# Reshaping a minibinder against a Rhizobium DUF930 protein

The surface this binder covers on the DUF930 domain-containing protein from Rhizobium sp. 9140 combines a partly hydrophobic helical face, a neighboring strand and the C-terminal tail. The binder has 93 residues and four helices.

Target sequence: MTPSEQAAYVPATPAIPQAKPTPAPAPKPAKTLYSKNILADPRVRGALDTLPPEARLVQICSIEALEQTRHSSAAFVPEIIKVFGRNGGLISGQHLSARGGAVRSRGVWREITFECTVNATFDTITAFRFALGGTIPRSAWASRRLPAD

Starting binder: MSEEEDARKIQYAATILLVGLIAEVEKIAGEEYREEIEFMSNDARSEKRIYRAYRKLMELVKKVKDPKVREKIEKIVEKYVEYLFKLLKELKE

Every structure and binding effect described here comes from computation, not experiment. Each variant is compared with the parent, the best design up to that point. Substitutions are always in the binder, and target residues are labeled as such.

## 1. K9→H and F39→D

The predicted verdict on this variant is stabilizing for binding. In helix 1, H9 keeps the lysine's contacts with target I38 and D41 and adds a hydrogen bond to D41, a plausible source of the gain. Position 39, in helix 2, has no steady partner before or after. Both substitutions carry forward.

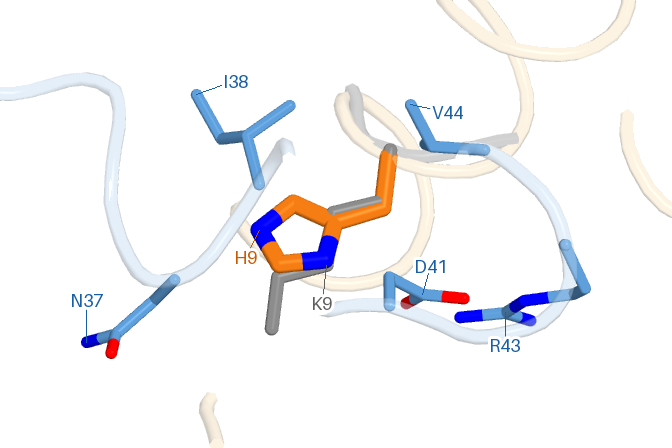
K9→H beside target I38 and D41, with the old side chain gray, the new one orange and target residues blue. In every panel, a dashed line is a polar contact in that particular model; the text goes by what most predictions agree on, which may be fewer bonds.

## 2. D43→T, A44→S and R49→W

The thing to know about this trio is that it is predicted to strengthen the interaction. Loop positions 43 and 44 previously had no steady contacts. T43 now hydrogen-bonds to target Q59 and pairs backbones with target I81, while S44 bonds to the backbone of target E79.

In helix 3, R49 sat near the like-charged target R104. Tryptophan removes that likely repulsion, lays its ring against target I80, R104, P147 and D149, and hydrogen-bonds to target E79. Binder D39 also gains a salt bridge to target R145. The credit cannot be divided, and all three enter the parent.

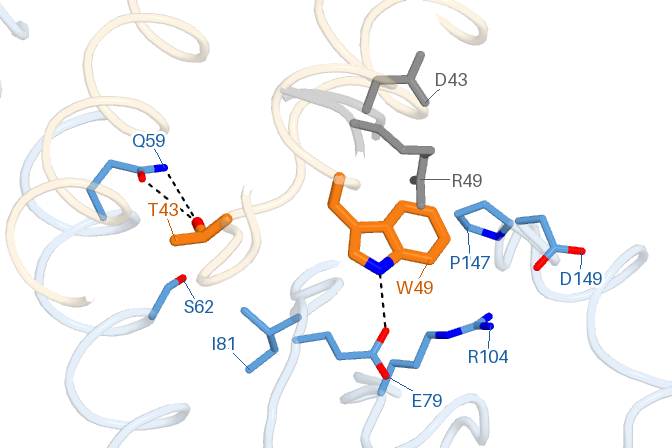
R49→W and D43→T with target Q59, E79, I81, R104 and P147.

## 3. L17→Y, V19→Q and T43→L

Predicted affinity stands about level with the parent's. In helix 1, Y17 reaches target T50 as well as A47, and Q19 touches target Q59 as valine did. L43 gives up the hydrogen bond to target Q59 but meets hydrophobic target I63 and L66, keeping its backbone pairing. Gains and losses may cancel, and the parent stays.

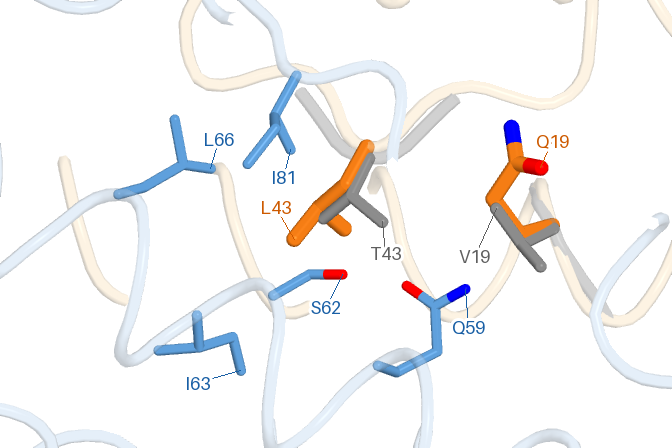
T43→L and V19→Q near target Q59, I63, L66 and I81.

## 4. R8→K, L17→Y and G20→S

This variant's modelled affinity is higher than the parent's. In helix 1, R8 lay against the like-charged target R70, whereas K8 touches target I38 and forms a salt bridge with target E67. Y17 again reaches target T50. Glycine 20 only grazed target L51, but serine rests on it and hydrogen-bonds to target T50's side chain and backbone.

Since Y17 also appeared in a neutral variant, K8 and S20 are tempting explanations, though neither is isolated. All three carry forward.

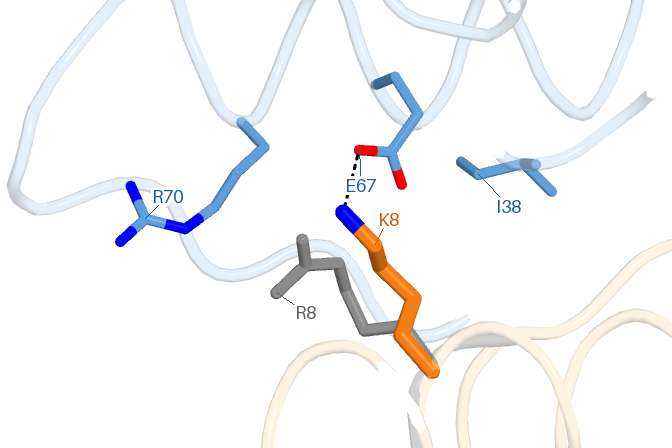
R8→K among target I38, E67 and R70.

## 5. I10→T, Y12→A and S46→F

The computed verdict is destabilizing. In helix 1, Y12 spanned target I38, I63 and L66 and hydrogen-bonded to target E67; alanine reaches only I63. T10 swaps nonpolar contact with target R43 for a hydrogen bond, and loop residue F46 finds target L66. These additions probably cannot make up for the missing tyrosine. The parent is kept.

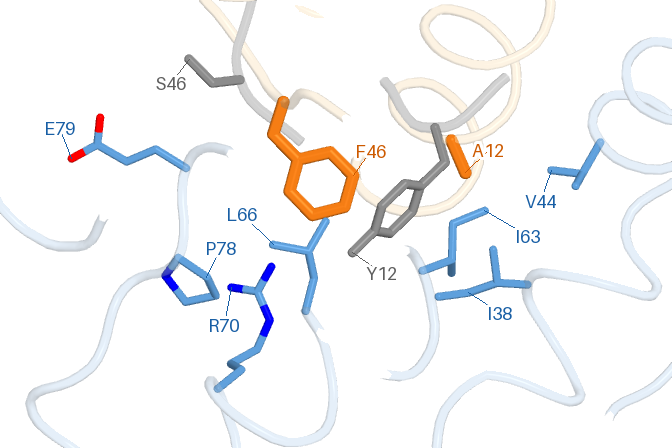
Y12→A and S46→F with target I38, I63, L66 and E79.

## 6. I16→P, Y17→K and E90→D

Together, these are predicted to weaken the interaction greatly. I16 nestled among target A47, L48, L51 and Q59. Proline loses L51 and, lacking a backbone NH, may distort helix 1. K17 scarcely reaches target A47, and in helix 4 the shorter D90 loses the salt bridge to target R43. Any of these could contribute, and none is kept.

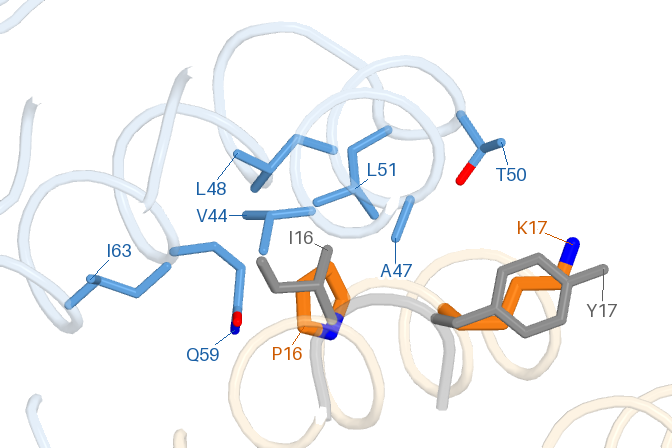
I16→P and Y17→K facing target A47, L48, T50, L51 and Q59.

## 7. V19→N, E35→R and R52→I

Expected affinity remains roughly at the parent's level. N19 still touches target Q59. In helix 2, R35 replaces a salt bridge to target R145 with a like-charge pairing, though it gains a backbone hydrogen bond there. In helix 3, I52 loses arginine's hold on target P147 and D149. New backbone bonds from binder E38 and D39 to target K82 may compensate. The parent is unchanged.

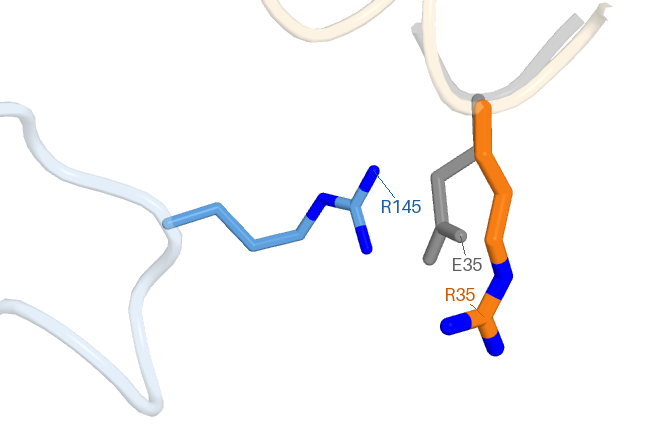
E35→R next to target R145.

## 8. N42→M and S46→T

In the model, this pair binds about as well as the parent. Loop residue M42 keeps target I80 and K82 while trading target I81 for P147. T46 adds a backbone bond to target E79, but binder S44 loses its own. The loop seems to exchange comparable contacts, and neither substitution is adopted.

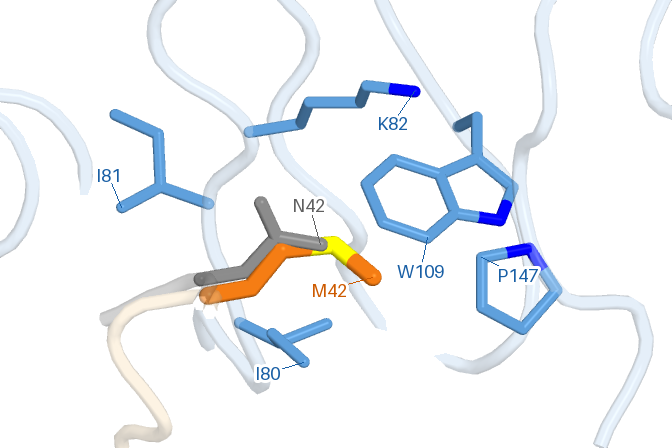
N42→M near target I80, I81, K82 and P147.

## 9. E35→R, N42→S and R45→A

The predicted verdict is neutral. R35 again loses the salt bridge to target R145, but binder E38 picks one up. S42 hydrogen-bonds to target K82. In the loop, A45 forfeits arginine's salt bridge to target E67, yet touches target L66 and retains the backbone bond to target E79. That backbone link may matter more than the charge. The parent stays.

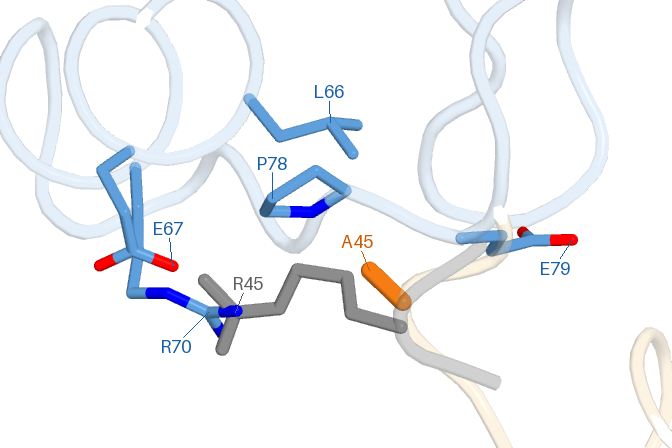
R45→A with target L66, E67, P78 and E79.

## 10. S20→E, S41→L and E90→D

These substitutions are expected to weaken the interaction. E20 still lies against target T50 and L51 but lacks serine's hydrogen bonds, and D90 again misses target R43. Loop position 41 goes from brushing target Q59 to having no steady partner. The lost polar contacts are the likely cost, and the variant is dropped.

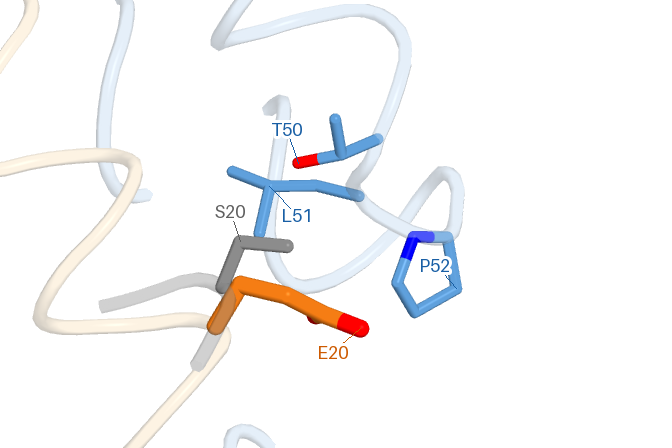
S20→E beside target T50 and L51.

## 11. R45→M, R52→K and L87→D

Computed affinity falls below the parent's. M45 loses the salt bridge to target E67 while adding contact with target L66 and R70. K52 keeps target D149 but loses P147. In helix 4, leucine leaned on target R43, which D87 hardly reaches despite its opposite charge. Earlier variants tolerated losses at 45 and 52, so suspicion falls on D87. The parent is retained.

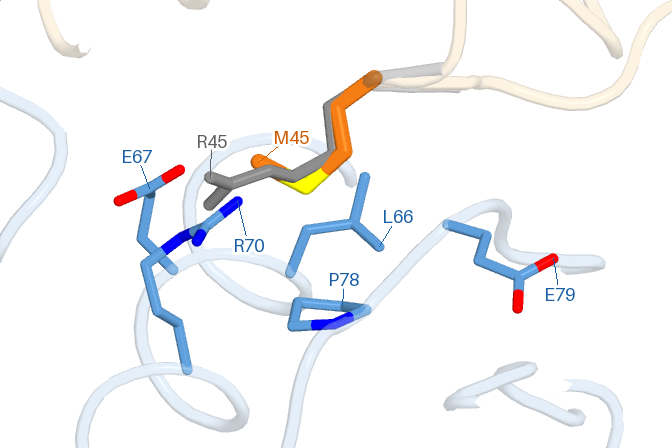
R45→M among target L66, E67, R70, P78 and E79.

## 12. I10→V, Y12→M and L87→F

This variant's predicted affinity is far lower than the parent's. M12 keeps target I38 and I63 but loses L66 and E67, suggesting that a hydrophobic chain cannot replace tyrosine's ring and hydroxyl. The smaller V10 nearly loses target R43, while F87 still touches it. Binder K8 also loses contact with target I38. Nothing carries forward.

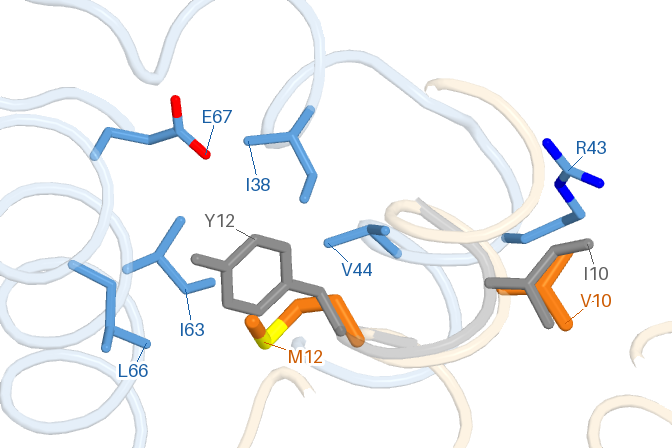
Y12→M and I10→V with target I38, R43, I63, L66 and E67.

## 13. K8→R, A13→I and D39→E

The modelled effect on binding is destabilizing. R8 returns to the like-charged target R70, abandoning target E67. In helix 1, I13 meets the same target R43 and V44 as alanine, and its bulk may displace binder I10 from R43. E39 keeps the salt bridge to target R145 but loses the one aspartate now makes with target K82. The parent stands.

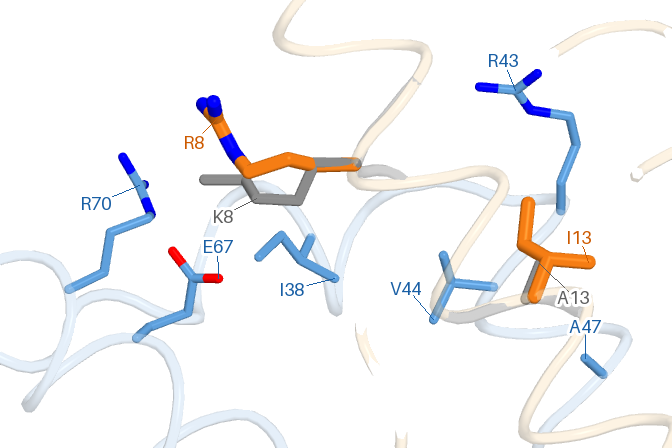
A13→I and K8→R near target R43, V44, E67 and R70.

## 14. Y12→K and E90→F

This pair is predicted to weaken the interaction sharply. Like methionine, K12 touches target I38 and I63 but misses L66 and E67, and it puts a charge on a hydrophobic patch. F90 cannot form the salt bridge to target R43 and finds no steady partner. Both are discarded.

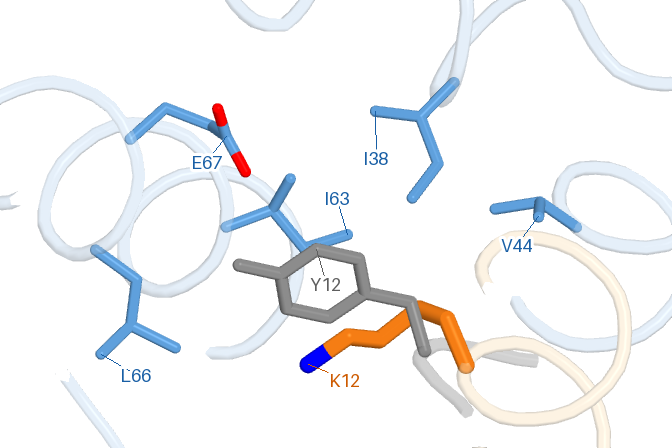
Y12→K facing target I38, I63, L66 and E67.

## 15. K48→N and R52→T

Predicted affinity ends up below the parent's. In helix 3, N48 removes a like-charge pairing with target R104, but the short T52 loses target P147 and almost all contact with D149. Binder W49 also slips away from target E79 and R104. Because I52 was tolerated in another combination, the disturbed tryptophan may be the better explanation. Neither substitution is kept.

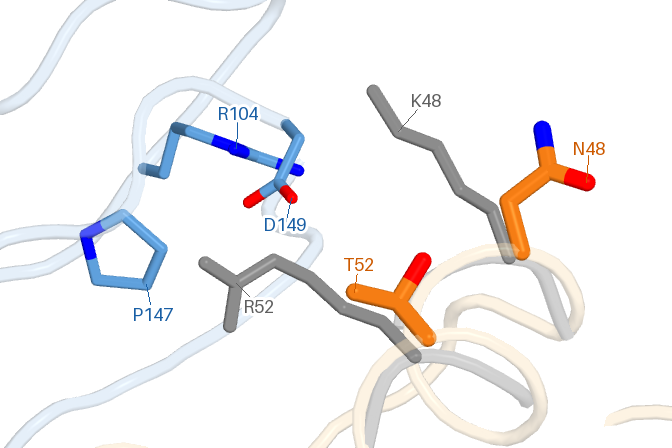
R52→T and K48→N with target R104, P147 and D149.

## The final design

The best design is variant 4, which carries R8→K, K9→H, L17→Y, G20→S, F39→D, D43→T, A44→S and R49→W. Its interface is confidently modelled, and its predicted binding is far better than that of the start.

Final binder: MSEEEDAKHIQYAATIYLVSLIAEVEKIAGEEYREEIEDMSNTSRSEKWIYRAYRKLMELVKKVKDPKVREKIEKIVEKYVEYLFKLLKELKE

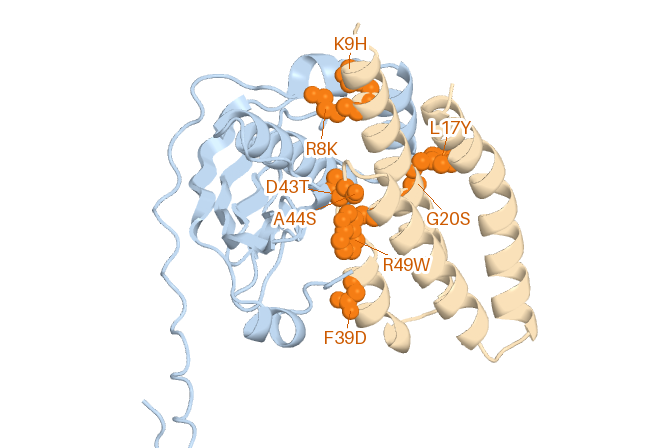
The final complex, with the target pale blue, the binder pale orange and side chains that differ from the start as orange spheres.

## What this target wants

Because substitutions came in groups, these preferences are inferences. On helix 1, the predictions favor tyrosine at 12, covering target I38, I63 and L66 while bonding to E67, and a helix-compatible hydrophobe at 16. Around them, they favor lysine at 8 for target E67, histidine at 9 for target D41, a small residue at 13 and serine at 20 for target T50. Target R43 is best served by binder I10, L87 and E90.

Along the target's strand and tail, the predictions favor aspartate at 39 for target K82 and R145, a loop at 43–45 that hydrogen-bonds to the backbone of target E79 and I81, and tryptophan at 49. Binder positions 19, 35 and 42 appear more forgiving.

The predictions argue against replacing binder Y12 or E90, putting proline in helix 1, or shortening the side chains that reach target R43. They also disfavor arginine at 8 or 49, where it meets target R70 or R104.